Interviewer: One loop arginine in our target, the ferric uptake regulation protein, meets both an acidic and a basic side chain of the starting nanobody.

The target is: MYDGDYALRQEDLVRLLESRGVTPTEQRLEVGKVVLRQPQHLSADEILAEVNREQARVSKATVYNTLKLFVERGLVREINVDPTRMIYDSTTRPHHHFYNSDSGRLYDIEPGAVEISAMPRLPDGTVEDGVEVIIRIRNRP

The starting binder is: QLQLVESGGGLVQAGGSMRLSCAASRNIEFNIMGWHRQAPGKQRELVAKILLSSTYYADSVKGRFTISRDNTKNTVYLQMNSLKVEDTAVYYCAASEVFDWRKYWGQGTQVTVSS

Modelled complex:
Amino acid sequence: MYDGDYALRQEDLVRLLESRGVTPTEQRLEVGKVVLRQPQHLSADEILAEVNREQARVSKATVYNTLKLFVERGLVREINVDPTRMIYDSTTRPHHHFYNSDSGRLYDIEPGAVEISAMPRLPDGTVEDGVEVIIRIRNRP
Amino acid sequence: QLQLVESGGGLVQAGGSMRLSCAASRNIEFNIMGWHRQAPGKQRELVAKILLSSTYYADSVKGRFTISRDNTKNTVYLQMNSLKVEDTAVYYCAASEVFDWRKYWGQGTQVTVSS
Repeated sequence: MYDGDYALRQEDLVRLLESRGVTPTEQRLEVGKVVLRQPQHLSADEILAEVNREQARVSKATVYNTLKLFVERGLVREINVDPTRMIYDSTTRPHHHFYNSDSGRLYDIEPGAVEISAMPRLPDGTVEDGVEVIIRIRNRP
Repeated sequence: QLQLVESGGGLVQAGGSMRLSCAASRNIEFNIMGWHRQAPGKQRELVAKILLSSTYYADSVKGRFTISRDNTKNTVYLQMNSLKVEDTAVYYCAASEVFDWRKYWGQGTQVTVSS
């Protein structure tokens, strides 16, 4: 779908933020331009670098706080594969990933490529809220 | 979950016009909707896409094709004008939600442009 030049107009980005209850401040729009332009996996540091690539526009604290808000409002997901860095996934539906420990990168696993043959009994009083598989890989020597 | 059904294809003479429709099974307001095409022996290529008011067109169709949507009918359109023989292809409707990014495809509709 997103495989060509696609310039999302600022008014549409405002509509996207508002659709999830995010007030579209200038700094939030700058973060949104980066994280919402395509399906991707970025760390907070990568987002900070991209937002400020041409000039310093957004502080590190503002990027972190904006990403927390975006997670809370369902614009991105937080993927916990490394305790020392958070990766933000612009694809918010539960799904599966490869994680390459040599590169530090996440890759989506195609739908249907992982089949779970048996599920454990859920604790009493609970319902399933999703299943996420992470296949940890590394480069061949 | 989201079903897409294309219609409006057929045979048309070069220089003519044709409008394709894609009916969605649910609301598509915040979906990225697109048209792709695949000519015989070629790879499927993006023709046009739309999200809210933001549009994109492949260079080969700029000025001749217009993508539009009617959210009240859950339908997206591709108006094709000044058709050329090289526009002959199966045209596919595609959808993706901005935050979900799950991709959905229609079954395709044939467009044949005769000289």

How should we read what follows?

Designer: Every structure and binding effect here is computed, not measured. Numbering is sequential along each chain, not by an antibody scheme. Residues are the binder's unless assigned to the target, and the parent is the best design so far.

Interviewer: Is Phe30 to Val, with Ser53 to Met and Tyr56 to Phe, bad news for binding?

Designer: Yes, it is predicted to be very bad news. In the parent, Phe30 of CDR1 rests on target Leu16 and Ser19. In CDR2, Ser53 hydrogen-bonds to target Glu11 and Asp12, while Tyr56 grazes target Gly4 and Tyr6. Losing a ring and the serine hydroxyl could both matter, but the mutant cannot be placed reliably.

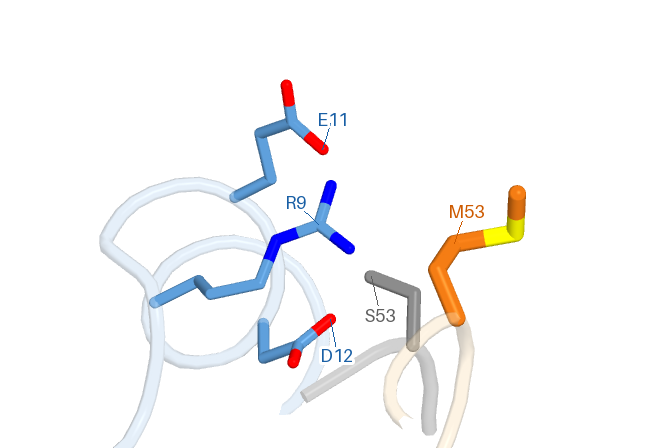
Ser53 to Met near target Arg9, Glu11 and Asp12, with the old side chain gray, the new one orange and target residues blue. Throughout, dashed lines are the polar contacts of just the one model drawn; only those that persist from model to model count as bonds in the text.

Interviewer: Does Tyr56 to His, with Ser96 to Leu, favor binding or disfavor it?

Designer: Neither, the predictions suggest, so the parent stays. His56 settles against target Asp5 and Tyr6, and Leu96 in CDR3 reaches target Tyr2, where serine had no lasting contact. Leu52 loses target Arg15, perhaps offsetting those gains.

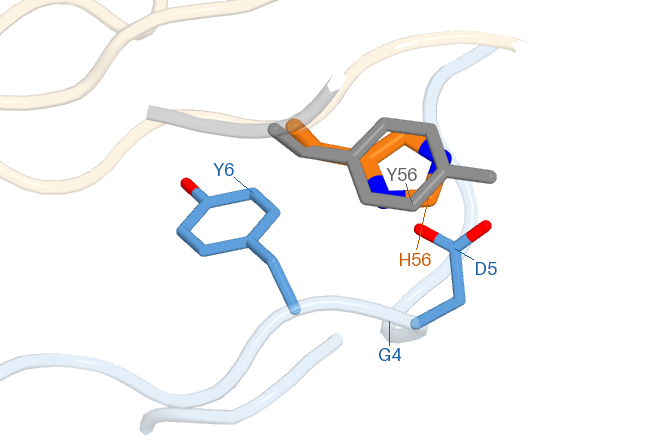
Tyr56 to His beside target Gly4, Asp5 and Tyr6.

Interviewer: With Phe30 to Leu, Ile32 to Val and Phe99 to Ile, does the mutant bind more tightly than the parent?

Designer: No, predicted binding is far weaker, with no dependable pose. Phe99 of CDR3 normally sits among target Leu16, Arg20, Leu36 and Leu75, its backbone bonded to target Thr92. Isoleucine may fill that largely greasy site poorly, though Phe30's ring also goes, and Ile32, which brushes target Tyr2, shrinks.

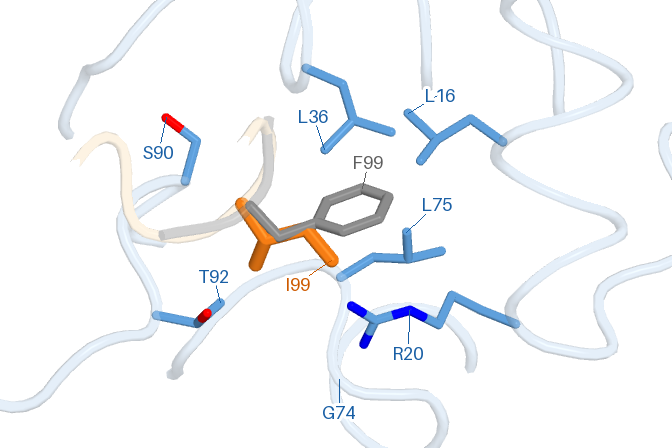
Phe99 to Ile among target Leu16, Arg20, Leu36 and Leu75.

Interviewer: Is the Asp100 to Leu mutant a stronger binder?

Designer: No, it is expected to bind about as well, and is not kept. Leucine retains the packing and backbone hydrogen bond to target Arg93 but drops the salt bridge, which therefore seems to contribute little.

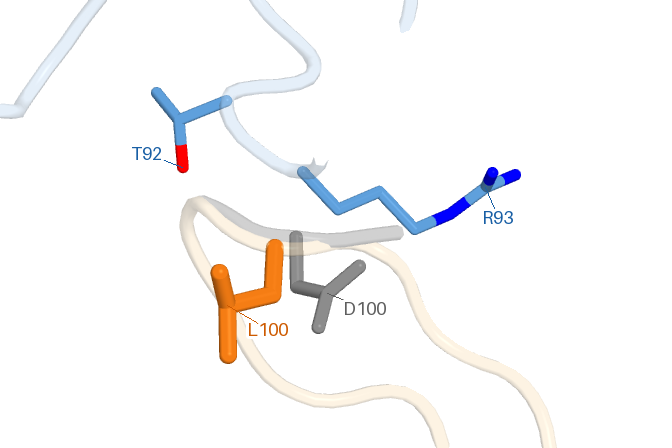
Asp100 to Leu beside target Thr92 and Arg93.

Interviewer: Up, down or flat: binding after Leu52 to Thr, Ser53 to Glu and Trp101 to Tyr?

Designer: Far down in the prediction, with no trustworthy pose. Leu52 lies against target Asp12, Arg15 and Leu16. Trp101 spans target Tyr2, Gln38, Pro39 and Thr91 and hydrogen-bonds to the backbone of target Ser90. Smaller replacements probably cover less surface, and Glu53 would face two acids.

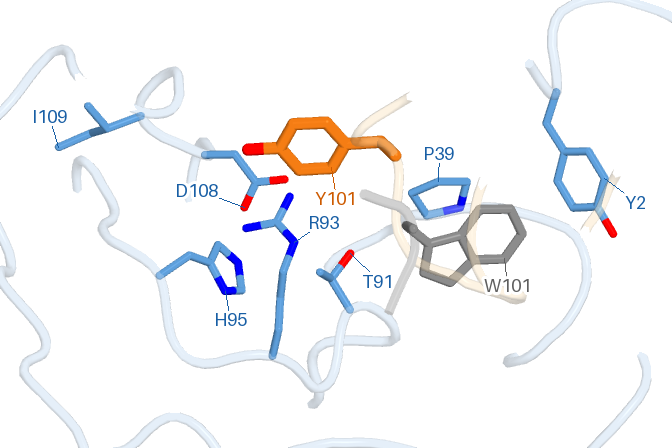
Trp101 to Tyr, laid onto the parent's pose, near target Tyr2, Pro39 and Thr91.

Interviewer: Is Ser53 to Gly, with Ser54 to Glu and Trp101 to Phe, bad news?

Designer: No, neither good nor bad as modelled, and the parent stays. The binder shifts. Both serines' hydrogen bonds to target Asp12 vanish, Glu54 takes over from Glu29 in pairing with target Arg15, and Phe101 still meets target Gln38 and Pro39. New bonds from Gly34 and His36 to target Tyr6 may compensate.

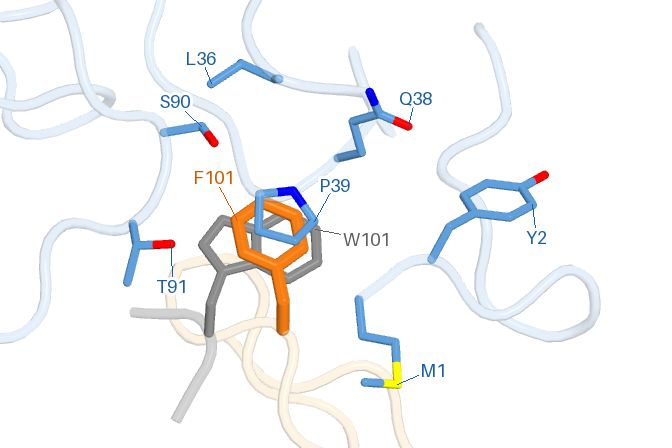
Trp101 to Phe near target Gln38, Pro39 and Ser90.

Interviewer: Does Leu51 to Phe favor binding or disfavor it?

Designer: It disfavors predicted binding. Leu51 in CDR2 fits against target Tyr6 and Leu8. A rigid ring may be too bulky there, although the mutant's placement is too uncertain to confirm that.

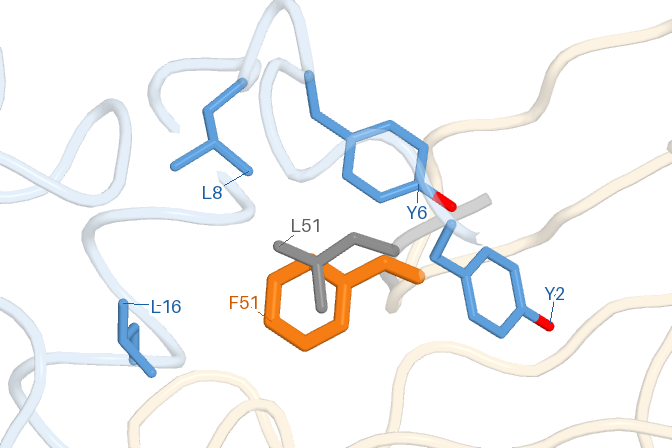
Leu51 to Phe beside target Tyr6 and Leu8.

Interviewer: With Ile32 to Leu, Val98 to Leu and Asp100 to Ser, is binding tighter than the parent's?

Designer: Yes, it is predicted to be tighter, and this becomes the parent. Ser100 gives up the salt bridge but makes backbone hydrogen bonds to target Thr92 as well as Arg93. Leu98 touches target Leu16 as valine did, and Leu32 only skims target Tyr6. This mutant alone cannot apportion the credit.

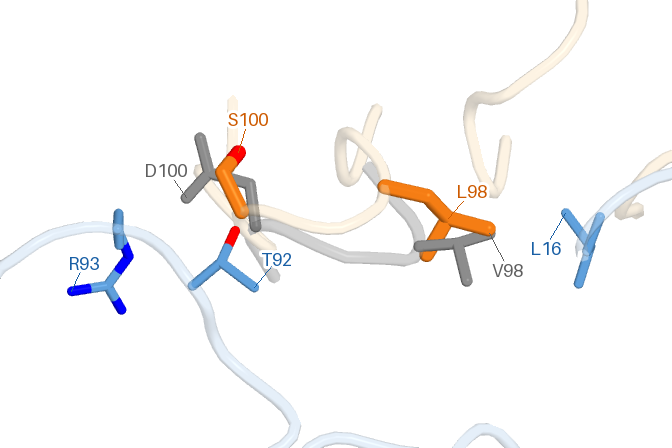
Asp100 to Ser and Val98 to Leu near target Leu16, Thr92 and Arg93.

Interviewer: Does Leu52 to Ile, with Ser54 to Lys, make a stronger binder?

Designer: No, a far weaker one by prediction, without a settled pose. Ser54 hydrogen-bonds to target Asp12 and the backbone of target Arg9, in a spot that may not accommodate lysine. Isoleucine's earlier branching could also disturb Leu52's fit against the target helix.

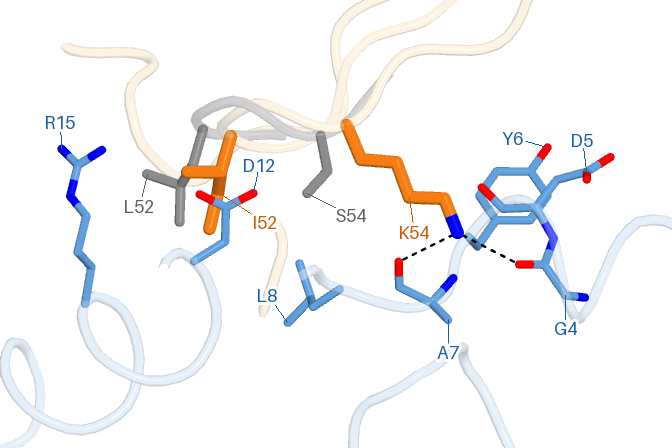
Ser54 to Lys and Leu52 to Ile near target Leu8, Asp12 and Arg15.

Interviewer: Up, down or flat after Leu51 to Asn, Leu52 to Trp and Leu98 to Arg?

Designer: Computed binding is far down, and no reliable complex emerges. Leu51 covers target Leu8, while the other two share target Leu16. Polarity, bulk and charge arrive together on this hydrophobic patch, and any could be responsible.

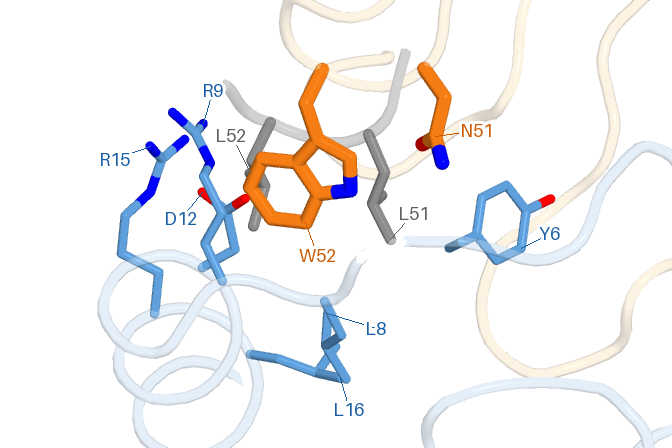
Leu52 to Trp and Leu51 to Asn near target Leu8, Asp12 and Leu16.

Interviewer: Is returning Ser100 to Asp bad news?

Designer: Yes, very bad news for predicted binding. The salt bridge to target Arg93 returns, and Lys49 and Trp101 gain contacts, but the backbone bond to target Thr92 goes and Phe99 loses target Arg20. I infer that serine seats this loop better, which outweighs pairing the charges.

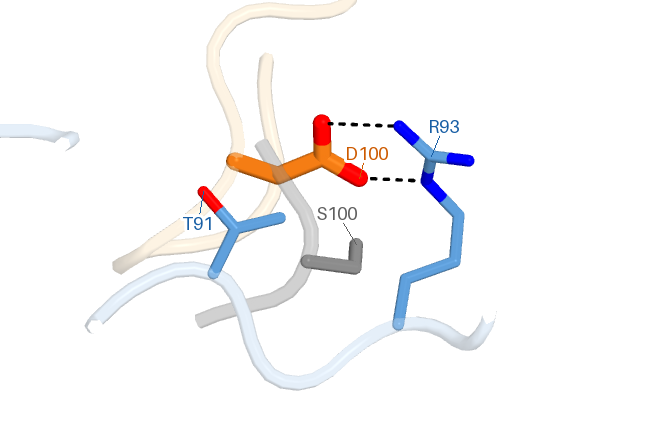
Ser100 to Asp near target Thr91 and Arg93, with the parent laid onto the new pose.

Interviewer: Does Phe30 to Val alone favor binding or disfavor it?

Designer: It strongly disfavors it in the model, leaving the pose unresolved. The parent's ring lies across target Arg15, Leu16 and Ser19, and valine is probably too short to cover that helix face.

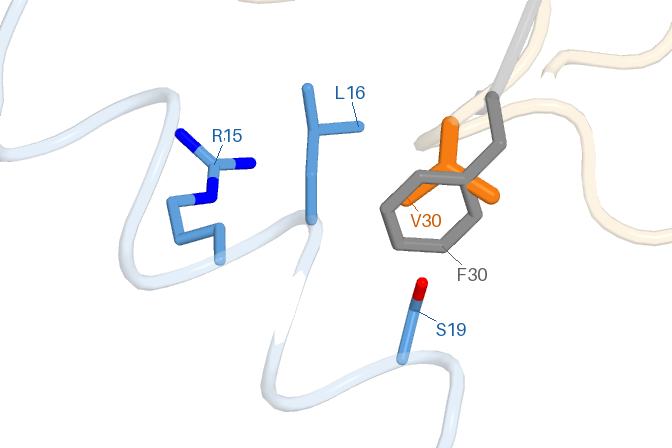
Phe30 to Val beside target Arg15, Leu16 and Ser19.

Interviewer: With Ser54 to Met, Leu98 to Ile and Phe99 to Tyr, does it bind more tightly?

Designer: No, computed binding is far weaker. Methionine lacks Ser54's hydroxyl, isoleucine reshapes the contact with target Leu16, and tyrosine brings a polar group toward target Leu75. Without a credible pose, these remain possible causes.

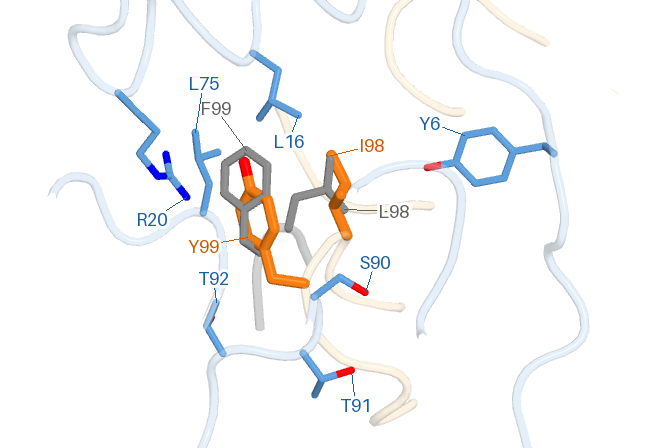
Phe99 to Tyr and Leu98 to Ile near target Leu16, Arg20 and Leu75.

Interviewer: Is the Leu98 to Val mutant a stronger binder?

Designer: Yes, stronger by prediction, and it is the new parent. Either side chain touches target Leu16. Lys49 gains a salt bridge to target Asp3 while Trp101 loses target Pro39, so the contacts give no clear explanation. The earlier gain apparently comes despite Leu98.

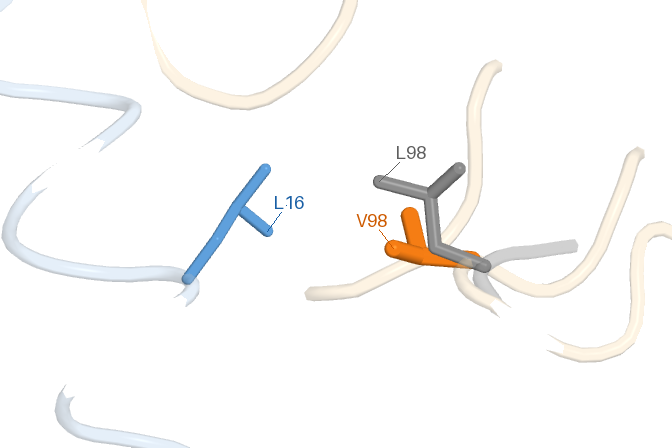
Leu98 to Val beside target Leu16.

Interviewer: Up, down or flat after Leu51 to Asp, Ser53 to His and Thr55 to Leu?

Designer: Far down as modelled, with no convincing placement. Aspartate puts a charge where Leu51 meets target Tyr6, and histidine may crowd the space where Ser53 bonds to target Arg9, Glu11 and Asp12. Thr55 has only a glancing contact to lose.

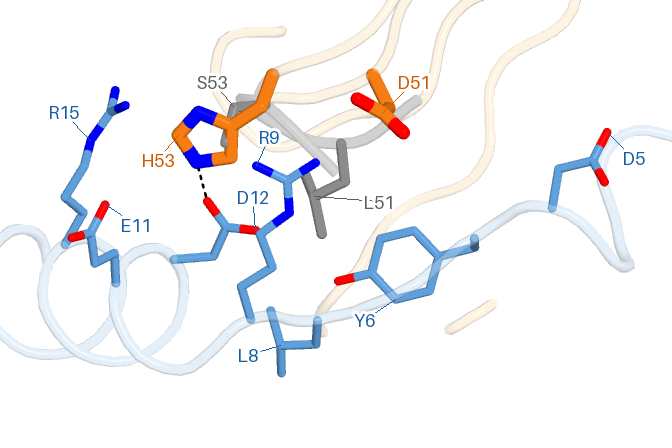
Ser53 to His and Leu51 to Asp near target Tyr6, Arg9, Glu11 and Asp12.

Interviewer: Is Phe30 to Tyr, with Ser96 to Phe, bad news?

Designer: No, it is good news for predicted binding, and both are kept. Tyr30 holds target Leu16 and Ser19 and adds target Arg20, while Phe96 meets target Tyr2 and Tyr6. The binder shifts, bringing framework His36 onto target Tyr6 and Leu46 onto target Asp5, while Glu29 and Lys49 lose their salt bridges. Broader aromatic packing may explain the gain, but neither substitution is isolated.

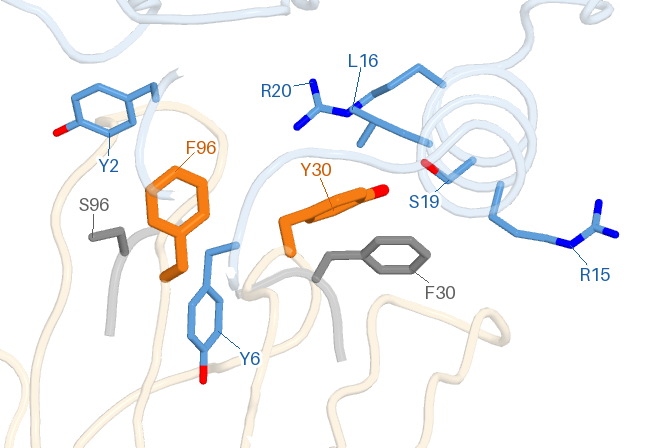
Phe30 to Tyr and Ser96 to Phe near target Tyr2, Tyr6, Leu16, Ser19 and Arg20.

Interviewer: Which design is best overall?

Designer: That one, predicted to bind far better than the start, with a confidently modelled interface. It carries Tyr30, Leu32, Phe96 and Ser100.

Its sequence is: QLQLVESGGGLVQAGGSMRLSCAASRNIEYNLMGWHRQAPGKQRELVAKILLSSTYYADSVKGRFTISRDNTKNTVYLQMNSLKVEDTAVYYCAAFEVFSWRKYWGQGTQVTVSS

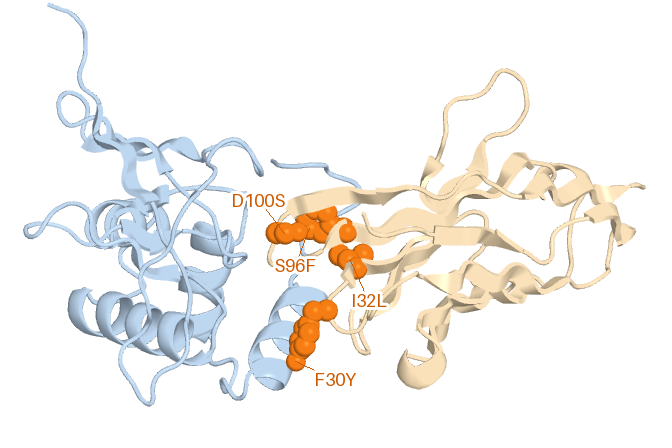
The final complex, with the target pale blue, the binder pale orange and side chains that differ from the start as orange spheres.

Interviewer: What does this target want from a binder?

Designer: The predictions favor aromatic side chains: at 30 against the target helix, at 99 beside target Arg20 and Leu75, at 101 by target Gln38 and Pro39, and possibly at 96 against target Tyr2 and Tyr6. They prefer valine to leucine at 98, and serine to aspartate at 100, despite the neighboring target arginine.

In CDR2, they favor keeping leucines at 51 and 52 and hydrogen-bonding serines at 53 and 54, though one shifted pose tolerates glycine and glutamate in place of the serines. They argue directly against valine at 30 and phenylalanine at 51. Charged replacements at 51 or 98, bulk at 53 and changes to Leu52 or Phe99 also look risky, but that evidence comes only from combined substitutions.